Designing a minibinder against a SecDF P1 head subdomain protein

The target is a SecDF P1 head subdomain domain-containing protein from Bacteroidales.

Target sequence, possibly a single domain of the protein: MKTIYLILSICCTLLANGANKQDANGWYFITDSRTNAFDPSPIVTVADFEMLRIDSLLNTENTMTYVLTGKVKAGKIKTWADATEKATGKQIGFLYNGKIITAPQVNMKIENGNFLISSPELIEDREKILTIFEQLKKEMK

Starting binder sequence: MSEAEKRAEKLKKTLREEGVDIKNVKVEERNDGPVVYVYPKDVSDLPKIADIAREFGFKRVVVDPDEEQ

In silico complex, binder last:
Amino acid sequence: MKTIYLILSICCTLLANGANKQDANGWYFITDSRTNAFDPSPIVTVADFEMLRIDSLLNTENTMTYVLTGKVKAGKIKTWADATEKATGKQIGFLYNGKIITAPQVNMKIENGNFLISSPELIEDREKILTIFEQLKKEMK
Amino acid sequence: MSEAEKRAEKLKKTLREEGVDIKNVKVEERNDGPVVYVYPKDVSDLPKIADIAREFGFKRVVVDPDEEQ
């Protein structure tokens, strides 16, 4: 009787582990712009971020807009530069909790490690920007 | 002290009077105008910080709870 319970406990643990793969929050190459399909090998993850800030700007229509601005750690600056060079003319996407929330086109190699997380859905939504910012700041620690 | 720096000192004072716990406020002069950096204890104060900074004429406000030099 006791041996049977031990075996069942081990099996349940193994099944739970096999069911919960998720891709880390971070930047990925977009492979299909129509569907936001992405290469699951991350360019950088949030653990690679050195800095993240909320940047707000009053636009020409007198409306406050919001973006997240950030920078990768010094050891990832070359990785970021190489990836943005490779992706020039293509898109990279920021994955947040299993969903690509922005997928900007890369127009040039970025050599200073800087990035921006913005989308039409976020730029006037202060509460959503705050929620994302707080979660990413936790993951950076 | 520049005009933007004077406004930033008034902004800091006003934010504290409105109950926002502010570690520091700094100004960076750029070609397209001043940028005010506000370092609150709690980023949840963003709406109040942004609204009051606009009243002081700042078009660009950067909010960061983790002040770094």

All structures and binding outcomes here come from computation, and none from experiment.

Q: The starting binder is the first template, the design against which a mutant is compared. Its Pro47, in helix 2, rests against target Arg126. What does P47M do?

A: It is predicted to be severely damaging and is dropped. The mutant has no reliable modelled placement on the target, so there are no contacts to explain the loss. A flexible chain may be a poor substitute for a ring at this spot.

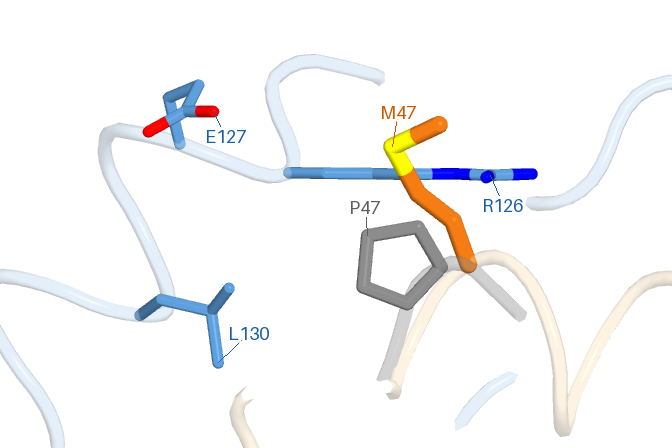
P47M, with the old side chain in gray, the new one in orange, and target Arg126, Glu127 and Leu130 in blue. The close-ups each come from a single predicted structure, whose polar contacts are dashed; the discussion ignores those that don't recur across predictions.

Q: Binder Arg54, in helix 2, lies against target Leu58 and hydrogen-bonds to the backbone of target Asn62. How does R54K fare?

A: The change is expected to enhance affinity, and this mutant becomes the template. Lysine keeps both interactions, while binder Ala50 now meets target Tyr66 and binder Lys59 packs against target Leu58. The slimmer charged tip may let neighbouring residues settle closer.

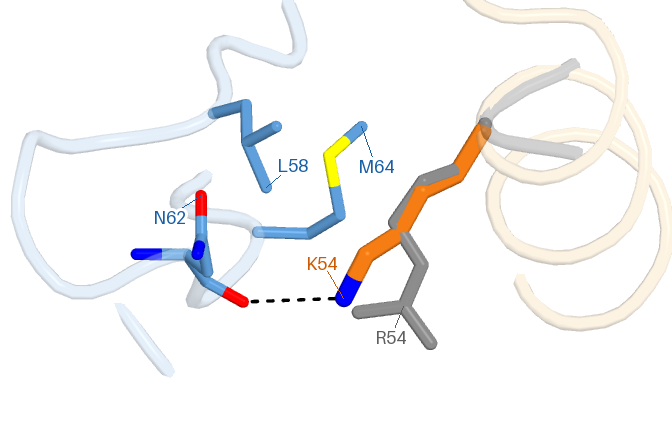
R54K beside target Leu58, Asn62 and Met64.

Q: In strand 3, binder Asp64 packs against target Arg53 and forms a salt bridge with it. What follows from D64I?

A: Affinity is expected to fall sharply, so aspartate stays. No dependable complex emerges. One plausible cause is that a hydrocarbon side chain cannot balance the arginine's positive charge.

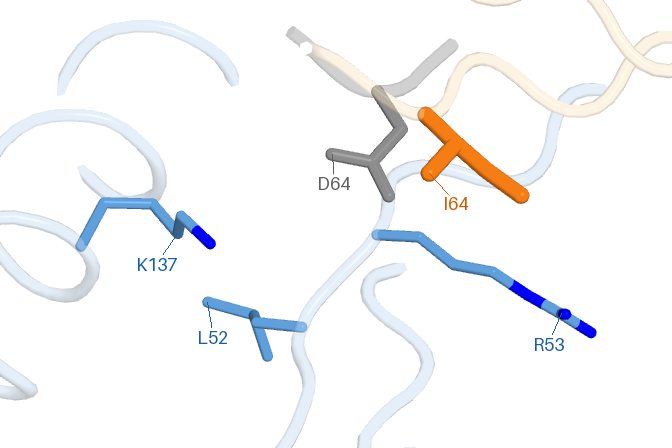
D64I with target Leu52, Arg53 and Lys137.

Q: P47K puts lysine in place of the binder's helix 2 proline, which touches target Arg126. What is the effect?

A: The change is predicted to be highly damaging and is rejected. Lysine still touches Arg126, but binder Asp51 loses its salt bridge to that arginine, and binder Ala50 shifts from target Tyr66 to Met64. A positive charge beside Arg126 probably disturbs how the helix sits.

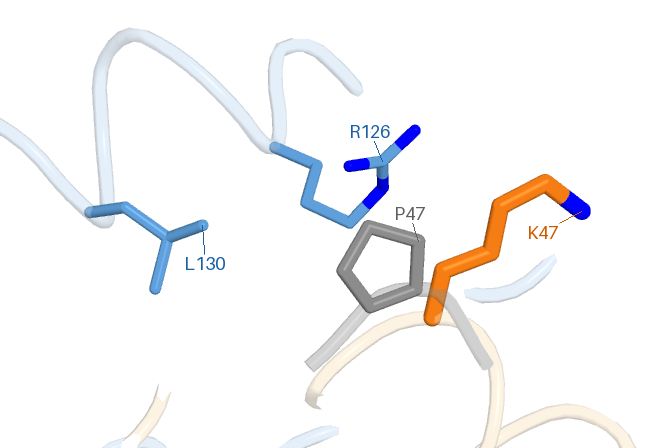
P47K next to target Arg126 and Leu130.

Q: Binder Asp51, also in helix 2, makes a salt bridge with target Arg126. How does D51H compare with the template?

A: It is expected to reduce affinity greatly and is not kept. Histidine finds no lasting partner on the target, although binder Ala50 gains contact with target Met64. A mostly uncharged ring seems unable to replace aspartate's attraction to arginine.

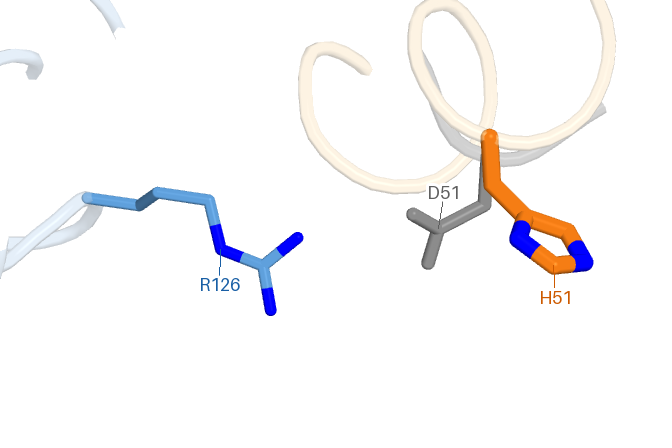
D51H and target Arg126.

Q: D64V places valine in binder strand 3, where Asp64 both touches target Arg53 and pairs with its charge. What happens?

A: The change is predicted to be damaging, and the template stands. Valine touches Arg53 without a salt bridge. Binder Pro65 gains contact with target Lys137, but binder Asp66 loses its bridge to that lysine, and binder Val43 parts from target Leu130 and Glu134. Removing the charge appears to loosen the surrounding interface too.

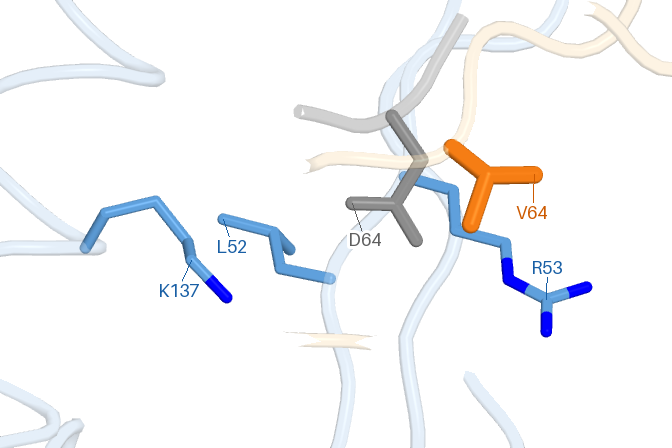
D64V near target Leu52, Arg53 and Lys137.

Q: One mutant combines Y37R, K54E and D66E. Binder Tyr37, in strand 2, grazes target Arg53; binder Lys54, in helix 2, contacts target Leu58 and the Asn62 backbone; and binder Asp66, in a loop, pairs with target Lys137. What is the joint result?

A: Together they are expected to reduce affinity steeply, and none is retained. The modelled binding arrangement is too uncertain to interpret. Glutamate at 54 cannot donate lysine's hydrogen bond, and arginine at 37 might repel Arg53, but no single change can be blamed.

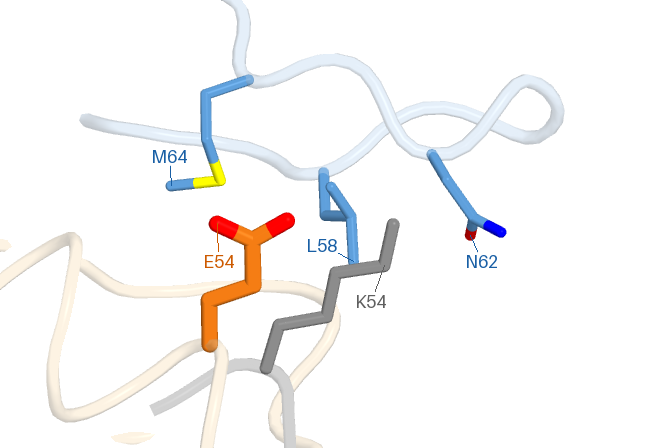
K54E with target Leu58, Asn62 and Met64.

Q: Binder Val62, in strand 3, leans on target Arg53. What comes of adding one carbon through V62I?

A: This is predicted to be advantageous, and Ile62 joins Lys54 in the template. Isoleucine keeps the Arg53 contact and also reaches target Asp55. It likely covers more of the target strand that runs alongside, while preserving the beta-branched shape that suits a sheet.

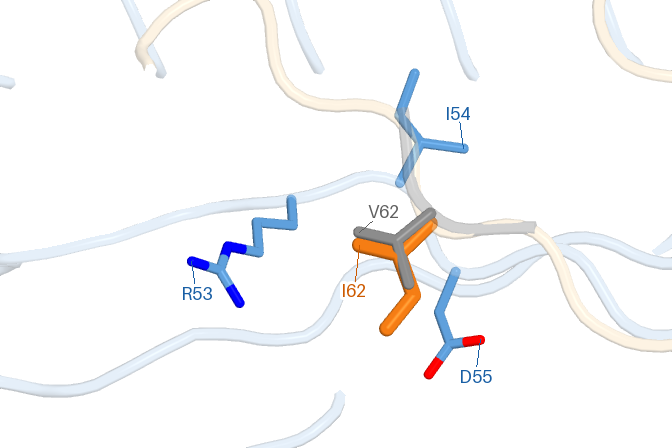
V62I alongside target Arg53, Ile54 and Asp55.

Q: D51T exchanges the binder's helix 2 aspartate, the salt-bridge partner of target Arg126, for threonine. How does the mutant do?

A: A large loss of affinity is expected, so Asp51 remains. Threonine, like histidine, makes no persistent contact with the target. Similar results from such different shapes suggest that the cost lies in giving up the charge pair with little in return.

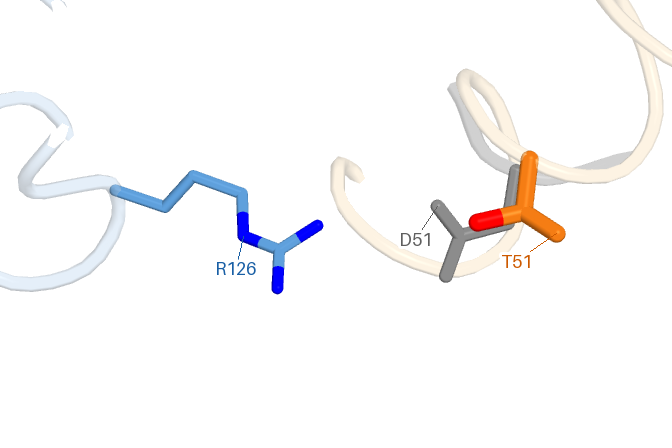
D51T shown with target Arg126.

Q: In the current template, Asp64 of strand 3 touches target Arg53 and forms salt bridges with both Arg53 and target Lys137. What does the polar, neutral side chain of D64Q bring?

A: It is predicted to be strongly damaging and is discarded. Glutamine still lies against Arg53, but its bridges vanish, as does the one from binder Asp66 to Lys137. Binder Arg60 also ends up near the like-charged Arg53. Taken with isoleucine and valine, this points to a need for negative charge at 64, beyond polarity alone.

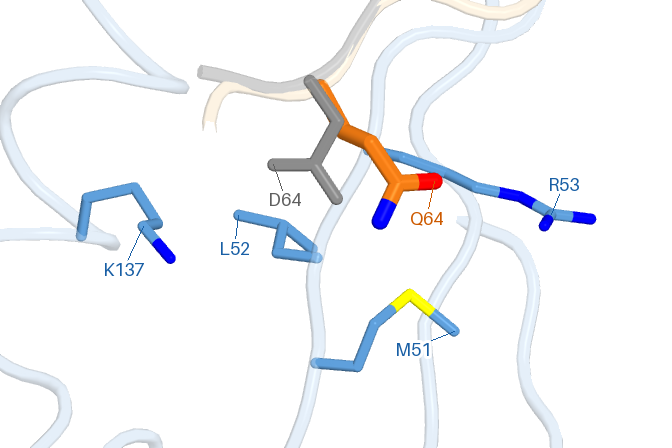
D64Q among target Met51, Leu52, Arg53 and Lys137.

Q: Binder Ala50, in helix 2, sits against target Met64 and Tyr66. What is the outcome of A50V?

A: Valine is expected to enhance affinity and is carried into the template. Its partners are the same as alanine's, so the extra methyl groups presumably fill the space against this hydrophobic patch more fully.

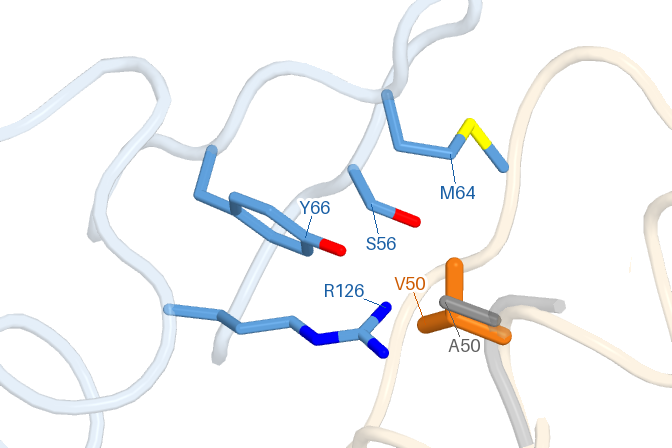
A50V with target Ser56, Met64, Tyr66 and Arg126.

Q: Y37F, R60A and D66R arrive together. Binder Tyr37, in strand 2, brushes target Arg53; binder Arg60, in strand 3, pairs with target Asp55 and touches target Leu57; and the binder's loop residue Asp66 bridges to target Lys137. How does this mutant fare?

A: The combination is predicted to be very damaging, leaving the template unchanged. It yields no trustworthy bound structure. Alanine cannot form the bridge to Asp55, and arginine at 66 could turn attraction to Lys137 into repulsion, though the share of each change is unknown.

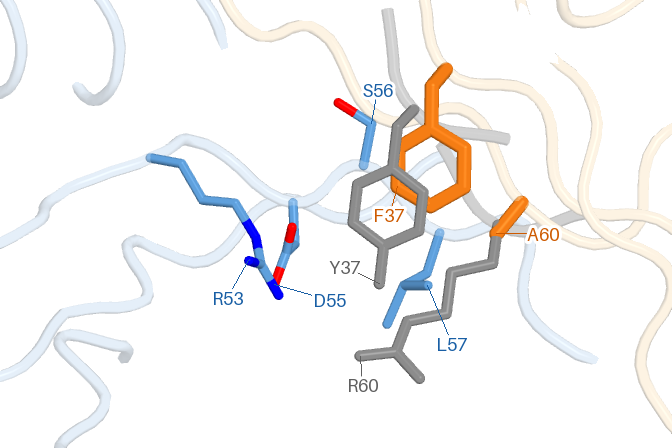
R60A and Y37F with target Arg53, Asp55, Ser56 and Leu57.

Q: Another mutant carries P47F, K59R and P65T. Binder Pro47, in helix 2, touches target Arg126. In the binder's loops, Lys59 lies against target Leu58 and shares a backbone hydrogen bond with it, and Pro65 rests on target Phe133. What do the changes do together?

A: The set is predicted to be advantageous, and all three enter the template. Phe47 spreads across target Tyr66, Arg126, Glu127 and Leu130. Arg59 keeps lysine's interactions, Thr65 only skims target Phe133 and Lys137, and binder Lys54 gains contact with target Met64. Binder Asp42 is no longer close to the like charge of target Glu134, while the bridge from binder Asp51 to Arg126 disappears. A rigid, uncharged aromatic ring may pack well enough to offset that bridge, offering what methionine and lysine do not, but no mutant isolates its contribution.

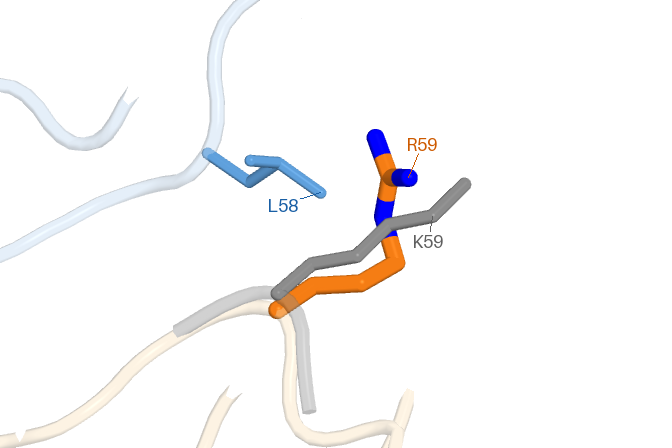
K59R beside target Leu58.

Q: Binder Ile62, in strand 3, covers target Arg53 and Asp55. What happens when I62A shortens it?

A: The change is predicted to be tolerated, with no real gain, so the template keeps isoleucine. Alanine makes only faint contact with target Arg53, Ile54 and Asp55. Binder Arg60 loses its bridge to Asp55, binder Val61 loses a hydrogen bond to target Ser56, and binder Arg30 comes near Arg53. These contacts do not explain the even result, which cautions against crediting the earlier V62I gain to size alone.

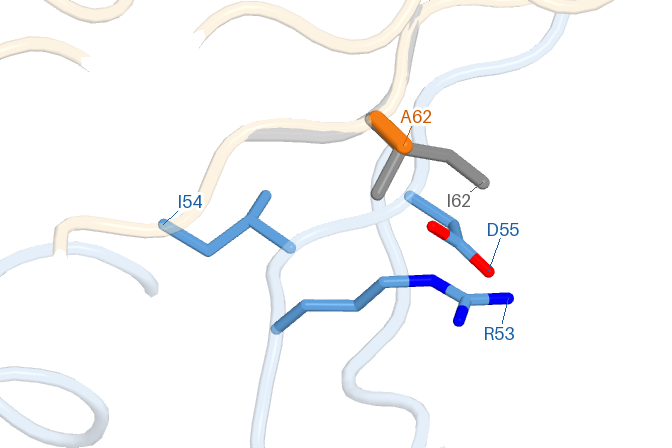
I62A alongside target Arg53, Ile54 and Asp55.

Q: Binder Lys6, in helix 1, has no consistent contact with the target. What does K6R do?

A: Expected affinity is essentially unchanged, and Lys6 stays. Arginine does not engage the target either, so the site is probably too remote for a swap of like charges to matter.

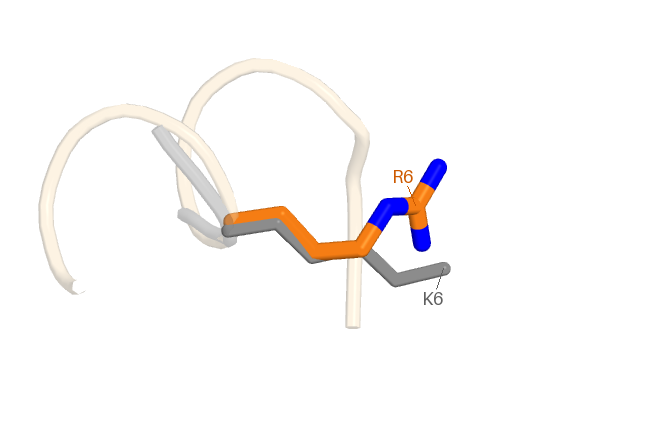
K6R, with no target residue near enough to be drawn.

Q: The binder's loop residue Glu68 lies near target Glu50, which is also negative. What results from reversing its charge with E68K?

A: The reversal is predicted to be tolerated but brings no clear benefit, and it is not adopted. The like-charge pairing goes, yet lysine forms no stable contact in its place. This end of the chain may be mobile and exposed enough for water to screen its charge.

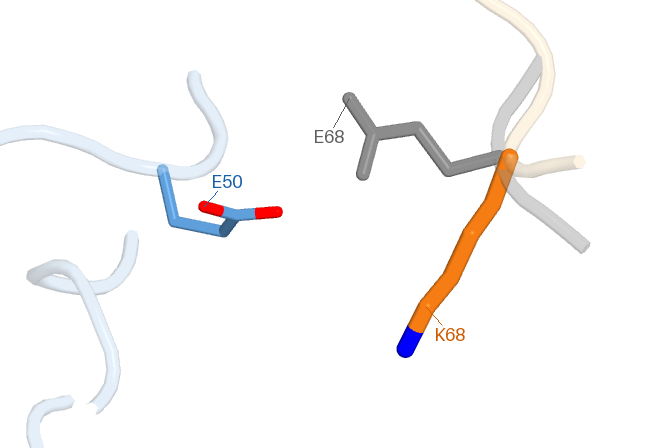
E68K and target Glu50.

The best design carries P47F, A50V, R54K, K59R, V62I and P65T. Its interface is modelled with confidence, and it is predicted to bind far better than the starting binder.

Final sequence: MSEAEKRAEKLKKTLREEGVDIKNVKVEERNDGPVVYVYPKDVSDLFKIVDIAKEFGFRRVIVDTDEEQ

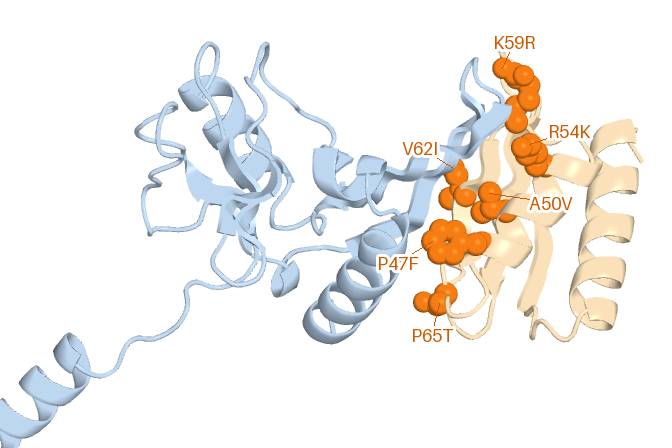
The final complex, with the target in pale blue, the binder in pale orange and the side chains that differ from the start as orange spheres.

The predictions favor a binder that pairs with the target's strand, using the backbones of binder residues 59, 61 and 63 to hydrogen-bond with target Leu58, Ser56 and Ile54. Beside this, they favor hydrophobic side chains: binder Val43, Leu46, Phe47 and Val50 together cover target Ile54, Met64, Tyr66, Leu130 and Phe133, although Phe47 is tested only in combination. At binder position 54, lysine is preferred to arginine. At 62, isoleucine does better than valine, though alanine is tolerated in a later template.

They also favor a negative charge at binder position 64, near target Arg53 and Lys137. Binder Asp66 and Arg60 supply further salt bridges, to target Lys137 and Asp55, but the evidence for keeping them comes from combined changes. The predictions argue against neutralizing binder Asp64, placing methionine or lysine at 47, and removing the charge of binder Asp51 while it pairs with target Arg126.